# Exploring a nanobody interface on an NYN domain

The binder covers a surface of strands and loops, mixing aromatic, aliphatic and charged side chains, on an NYN domain-containing protein from the Telluria group. All structures here are models, and computation rather than measurement decides whether a replacement helps binding, hurts it or leaves it alone.

Target sequence: MINAYAYVDGSNLDGVSSQIAEAFANFLPTWSISSARLVNEKLPRTADLRDDDLPDWNLGLNFEAERLSPTEFDQLVSFLSRTAAETQREFVIGGYGPTYQLAEDWGFIGTHVESPTLQFLRKLLVG

Starting nanobody: QVQLVESGGGSVQAGGSLRLSCAASGSTSNLLTYGWFRQAPGKEREGVAALLDGIDPTYYANSVKGRFTVSLDNAKNTVYLQMNSLKPEDTALYYCAATSGFSADGLRASRYAYWGQGTQVTVSA

Computed backbone of the complex, before any changes:
Amino acid sequence: MINAYAYVDGSNLDGVSSQIAEAFANFLPTWSISSARLVNEKLPRTADLRDDDLPDWNLGLNFEAERLSPTEFDQLVSFLSRTAAETQREFVIGGYGPTYQLAEDWGFIGTHVESPTLQFLRKLLVG
Amino acid sequence: QVQLVESGGGSVQAGGSLRLSCAASGSTSNLLTYGWFRQAPGKEREGVAALLDGIDPTYYANSVKGRFTVSLDNAKNTVYLQMNSLKPEDTALYYCAATSGFSADGLRASRYAYWGQGTQVTVSA
């Protein structure tokens, strides 16, 4: 079972968060992974945030699958890359690591995705 | 729109046990990660234990490993912290936290979207 996420990377999302959330909401019905769920959580101020800091955001999707088909993988990467181009943001795909101790970031998807990154992610998610 | 309510705090002698509960209500269906944090007077808040729903590993601060156990009852949307062999240094206000997001470090407070108001644990020497 794969337990994974695809989120926008970085902070200062107030200006683009609605656009990104809408993009994921429009993508999800087209993707055959039925466990996929929108995550849209603006994080509250913590004791370690200053009053003038912008809060972080968990924004993207979570999904579970035994594995992705090649088509399902390509659909996800194409969506993230297109959204990266439209919003000027990168996205991260990650999930539970081999030791199951911590979630880890597996690869970043920008407007242009390097072949070694795609090969690594495909091996993890498709097999 | 998630509310977390902690309970089960109180006073015990060193060596004793307590079980904290955290009931989640509201839009809870997408919650993934639950954490327990604590803050003693004059100290920074620290992560104590965390758990991802449906995923085996749990996270514990080194100071509580072997003594504390975190667990989740999905049917009740309630996370528990079983605290055994309590020590005076465990005295703190204990907070429950939850989020739908994955966290690279389950004990990092900045990654949690929802927080309870806390329950006091006091351990006498």

Residues are numbered sequentially along each chain, not by an antibody scheme. Each step alters the current lead, the best design so far, and is compared with it.

## Step 1

What happens when the binder takes Ile55→Glu + Phe102→Tyr, in CDR2 and CDR3 respectively?

The pair roughly matches the starting design in silico and is not kept. Ile55 rests against the target's Asn3 and Tyr96, whereas glutamate finds no stable partner. Tyr102 retains the backbone hydrogen bond to target Tyr7 and much of phenylalanine's packing, but leaves Ala4 and Tyr96. These contacts may be dispensable, or the replacements may offset each other.

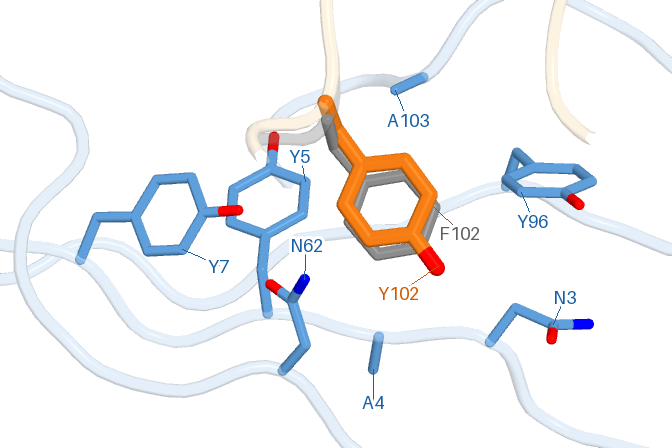
Phe102→Tyr near target Tyr5, Tyr7 and Tyr96, with the old side chain gray, the new one orange and target residues blue. Dashes in these pictures mark polar contacts in a single prediction; the text follows the consensus of the predictions, so the two can differ.

## Step 2

How does the binder fare with Phe102→Leu + Ala104→Pro, both in CDR3?

It outperforms the start in silico and becomes the current lead. Leucine gives up the target's Asn3 and Ala103 but still packs against Ala4, Tyr5, Asn62 and Tyr96, with the backbone bond to Tyr7 intact. Pro104 extends alanine's faint contacts to target Tyr5 and Asp105. A smaller hydrophobe may fit better, or proline may steady the loop.

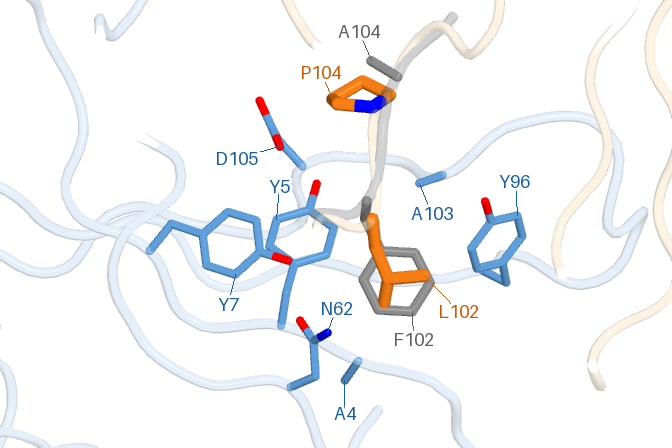
Phe102→Leu + Ala104→Pro beside target Tyr5, Tyr7, Tyr96 and Asp105.

## Step 3

What follows from Ile55→Val + Leu102→Phe, which shortens a CDR2 side chain and restores the CDR3 ring?

This variant underperforms in silico and is dropped. Val55 keeps the target's Tyr96 but loses Asn3, while Phe102 reaches Asn3 and Ala103 at the expense of Tyr96. The result fits a preference for leucine at binder position 102, though valine could also be responsible.

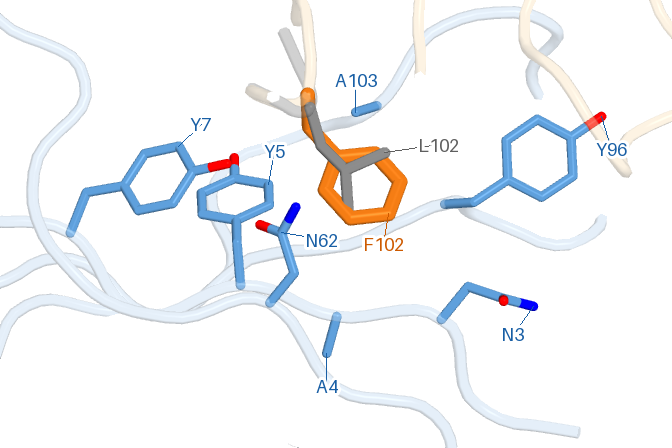
Leu102→Phe among target Asn3, Tyr5, Tyr96 and Ala103.

## Step 4

What is the effect of Ser110→Gly + Tyr112→Phe, which removes two hydroxyl groups from CDR3?

The new design outperforms the current lead in silico and takes its place. Gly110 grazes the target's Leu49 as well as Leu43 and Leu54, which serine already brushed. Phe112, like tyrosine, only skims target Leu43 and Pro44, and binder Pro57 loses its packing on Tyr96. Shedding polar groups may suit this leucine-rich patch, but the contacts change too little to settle it.

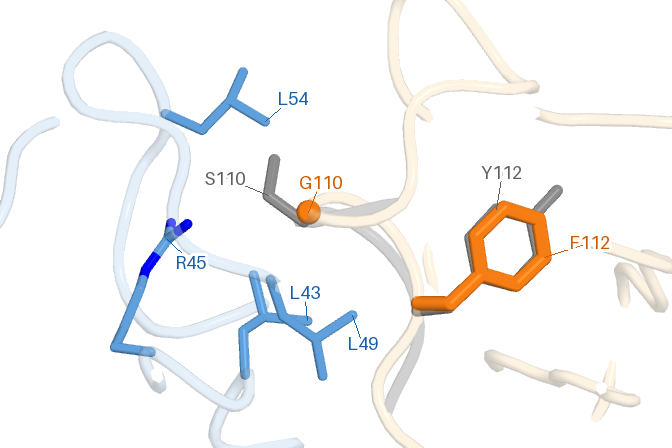
Ser110→Gly + Tyr112→Phe near target Leu43, Arg45, Leu49 and Leu54.

## Step 5

How does CDR3 respond to Arg111→Asn?

The variant underperforms by a wide margin in silico, so arginine stays. Arg111 lies against the target's Leu54, and with asparagine the binder cannot be placed reliably. Arginine's long chain probably supplies reach and packing surface that a short amide lacks, although losing the charge may matter too.

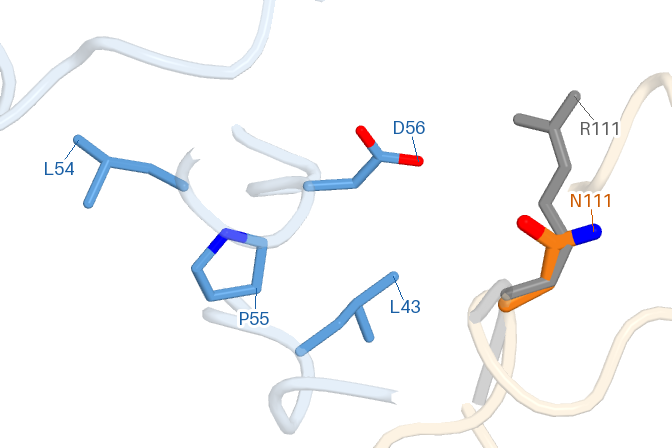
Arg111→Asn beside target Leu43, Leu54, Pro55 and Asp56.

## Step 6

What comes of Leu52→Val in CDR2 + Arg108→Lys in CDR3?

Together they outperform the current lead in silico and are carried forward. Valine largely withdraws from the target's Tyr96, which gains a hydrogen bond from binder Tyr59. Arg108 pairs with target Asp53 and packs against Leu54; lysine instead forms a salt bridge with Asp51. A positive charge suits this acidic loop either way, and neither replacement can be credited alone.

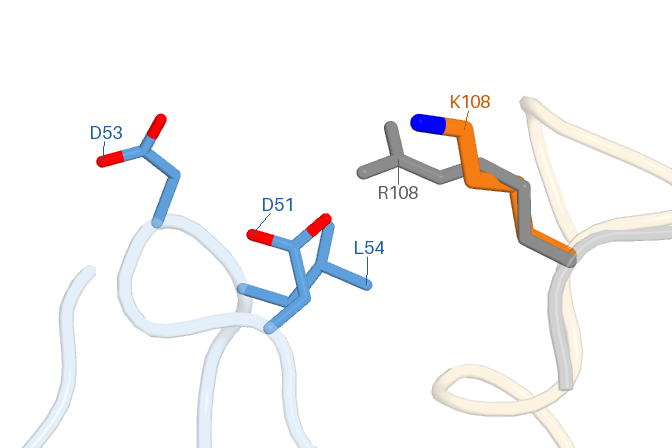
Arg108→Lys facing target Asp51, Asp53 and Leu54.

## Step 7

What if Gly110→Ser returns the original residue to this CDR3 position?

Serine underperforms glycine in silico and is set aside. It loses the light touch on target Leu54. The binder's framework Arg45 also parts from target Asp48 and Leu49, and binder Arg111 from Leu54, while binder Ser100 gains packing on Glu41. Glycine's small size or backbone freedom seems to let its neighbors settle against the target.

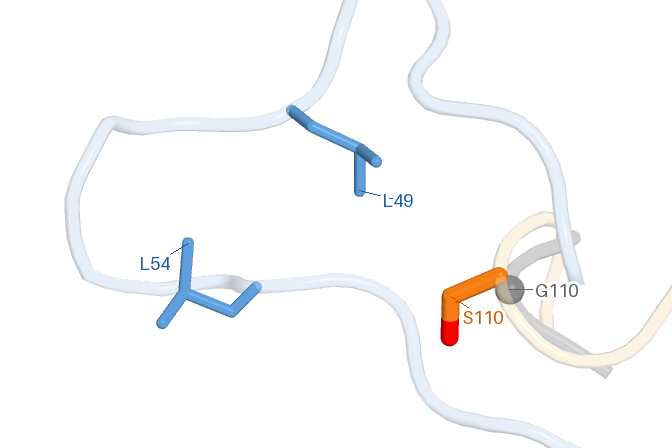
Gly110→Ser near target Leu49 and Leu54.

## Step 8

How does Gly106→Pro, which restricts the CDR3 backbone, affect the design?

In silico it outperforms the current lead and succeeds it. Glycine has no lasting target contact, whereas proline packs against the target's Leu102, and binder Pro104 now rests on Asp105. Added nonpolar contact and a stiffer loop plausibly outweigh the losses: binder Tyr59 no longer bonds to Tyr96, and binder Leu102 leaves Asn62.

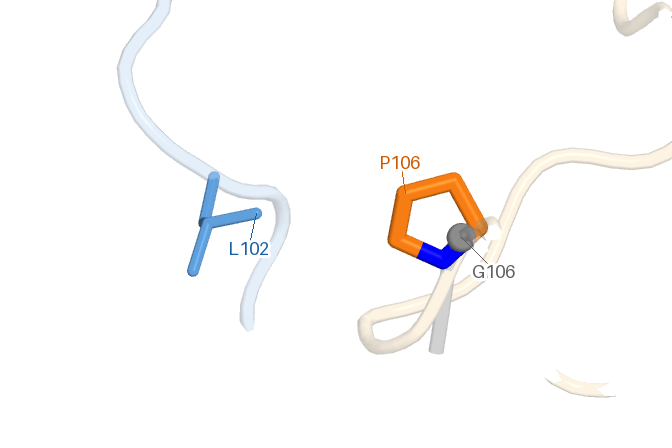
Gly106→Pro beside the target's Leu102.

## Step 9

What results from Leu102→Gly + Phe112→Leu, trimming two CDR3 side chains?

The pair underperforms severely in silico and is discarded. In the current lead, binder Leu102 packs against target Tyr5 and bonds through its backbone to Tyr7, while Phe112 only skims Leu43 and Pro44. The variant has no dependable binding pose. Glycine may remove the packing that holds that backbone in place, but Phe112 could also support the loop's shape.

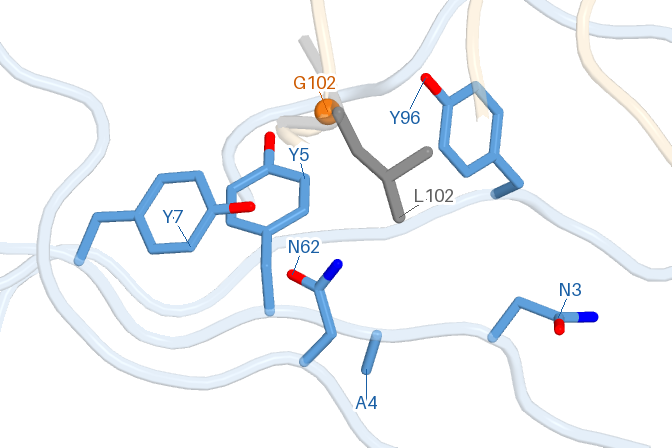
Leu102→Gly near target Tyr5, Tyr7, Asn62 and Tyr96.

## Step 10

What does Thr99→Tyr do near the beginning of CDR3?

Tyrosine underperforms heavily in silico, and threonine remains. Thr99 hydrogen-bonds to the target's Glu41 and Asn58, which tyrosine hardly reaches. Binder Arg45, Lys108 and Gly110 also lose contacts, though binder Tyr59 regains its bond to Tyr96. The site appears to need a hydroxyl close to the backbone, rather than at the end of a bulky ring.

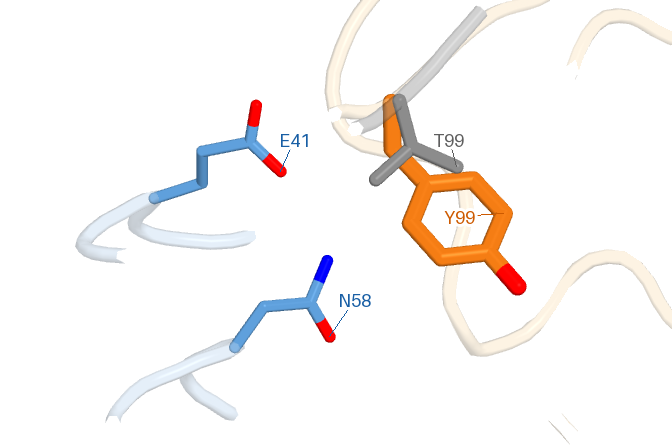
Thr99→Tyr beside target Glu41 and Asn58.

## Step 11

How does Ile55→Leu, a change of branching in CDR2, compare?

It performs about level with the current lead in silico, which stays unchanged. Isoleucine now packs against the target's Asn3, Tyr96 and Tyr100, while leucine keeps only Tyr96. The extra contacts apparently contribute little.

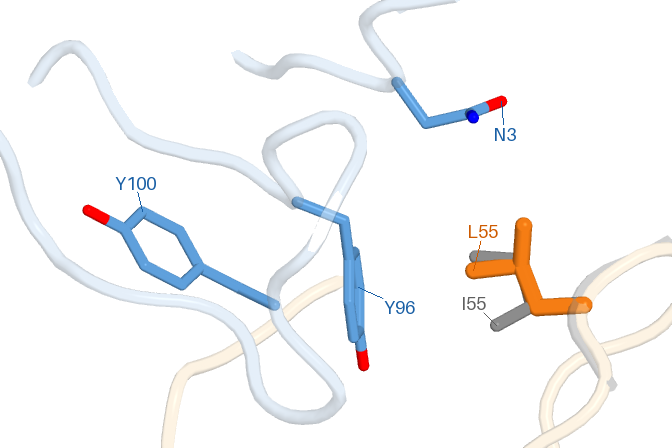
Ile55→Leu near target Asn3, Tyr96 and Tyr100.

## Step 12

What happens with Ile55→Val in CDR2 + Gly110→Ser in CDR3?

The combination underperforms in silico and is not adopted. Val55 retains only the target's Tyr96. Ser110 packs against target Leu49 but lacks the backbone hydrogen bond that Gly110 now makes to target Arg45. Binder Arg45 loses Leu49, and binder Lys108 and Arg111 lose Leu54. This echoes step 7, so serine may be enough to explain the decline.

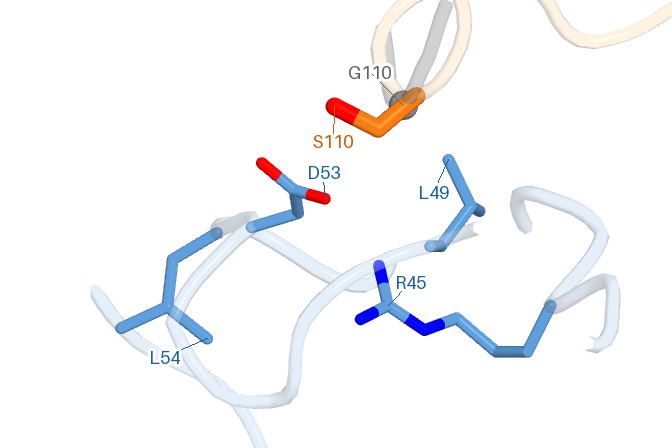
Gly110→Ser among target Arg45, Leu49, Asp53 and Leu54.

## Step 13

How does CDR2 take Pro57→Glu + Tyr59→Trp?

The variant falls well short, strongly underperforming in silico, and is rejected. Glu57 still packs against target Tyr100. Trp59 preserves the hydrogen bond to the backbone of target Gln101 but trades packing on Leu102 for Tyr96 and Gln101. In CDR3, binder Pro104 loses Ala103 and Asp105, and Lys108 loses Leu54. A larger ring or a looser CDR2 may shift the whole binder.

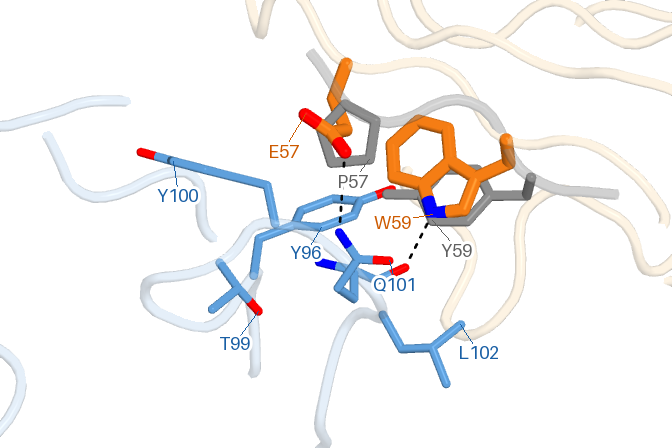
Pro57→Glu + Tyr59→Trp near target Tyr96, Tyr100, Gln101 and Leu102.

## Step 14

What is the outcome of Pro104→Arg + Ala113→Asn in CDR3?

These replacements underperform sharply in silico and are left behind. Pro104 lies against the target's Ala103, Glu104 and Asp105, and Ala113 against Glu41; the variant yields no trustworthy pose. Although arginine might seem to suit the acidic residues, proline's shape may matter more, or asparagine may crowd Glu41.

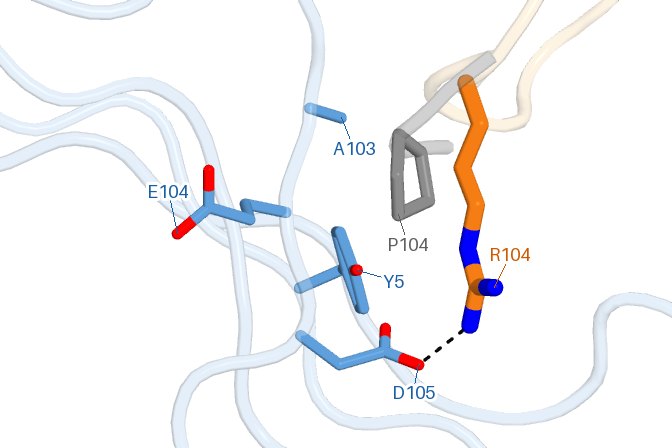
Pro104→Arg beside target Tyr5, Ala103, Glu104 and Asp105.

## Step 15

Where does Val52→Thr + Ile55→Leu, both in CDR2, leave the design?

It underperforms in silico, so the current lead stands. Thr52, like valine, scarcely meets target Tyr96, Leu55 again keeps only Tyr96, and binder Pro106 loses the target's Leu102. Since Ile55→Leu alone is about neutral, suspicion falls on threonine's polarity, by itself or in combination, though its direct contacts offer no explanation.

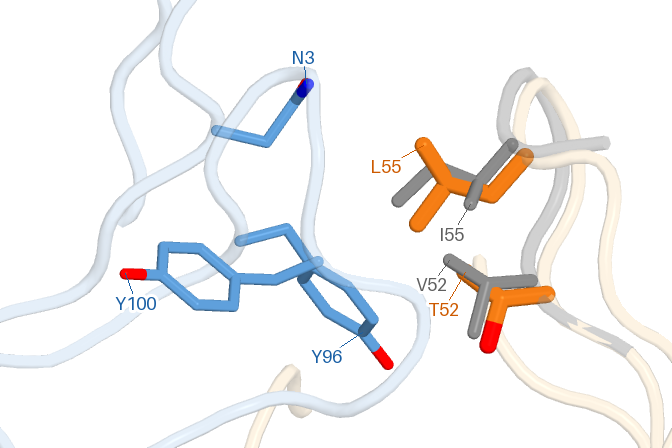
Val52→Thr + Ile55→Leu near target Asn3, Tyr96 and Tyr100.

## The best design

The design from step 8 is the best overall and far outperforms the start in silico, with a confidently predicted interface. It carries Leu52→Val + Phe102→Leu + Ala104→Pro + Gly106→Pro + Arg108→Lys + Ser110→Gly + Tyr112→Phe.

Final sequence: QVQLVESGGGSVQAGGSLRLSCAASGSTSNLLTYGWFRQAPGKEREGVAALVDGIDPTYYANSVKGRFTVSLDNAKNTVYLQMNSLKPEDTALYYCAATSGLSPDPLKAGRFAYWGQGTQVTVSA

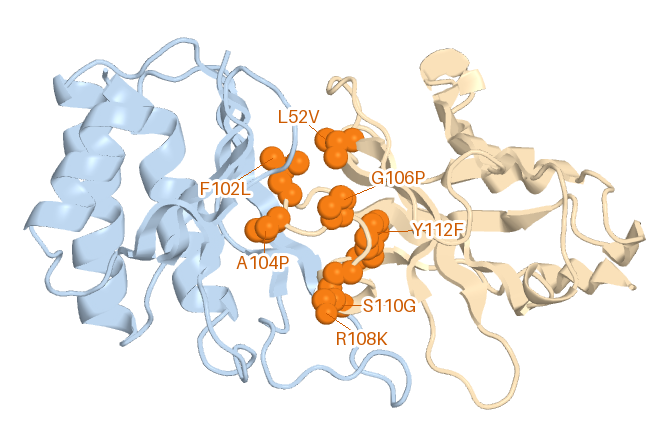
The final complex, with the target pale blue, the binder pale orange and side chains that differ from the start as orange spheres.

## What this target wants

The predictions favor an interface carried mainly by CDR3. Binder Thr99 and Ser100 supply small hydroxyl side chains for the target's Glu41, and the long Arg111 packs against Leu54 and hydrogen-bonds to Asn58. Binder position 102 suits a hydrophobe such as leucine against target Tyr5, with its backbone bonded to Tyr7. Binder prolines 104 and 106 fit the target's Leu102 to Asp105 stretch.

Along the target's acidic, leucine-rich loop, the models favor glycine at binder position 110, with positive charges from Lys108 and framework Arg45 facing Asp51 and Asp48. In CDR2, Pro57 and Tyr59 meet the target's Tyr100 to Leu102 loop, while position 55 accepts isoleucine or leucine.

The clearest predicted liabilities in the binder are tyrosine at 99, asparagine at 111 and serine at 110. Threonine at 52 is suspect. Gly102 with Leu112, Glu57 with Trp59, and Arg104 with Asn113 are strongly disfavored as pairs, with each partner's share unresolved.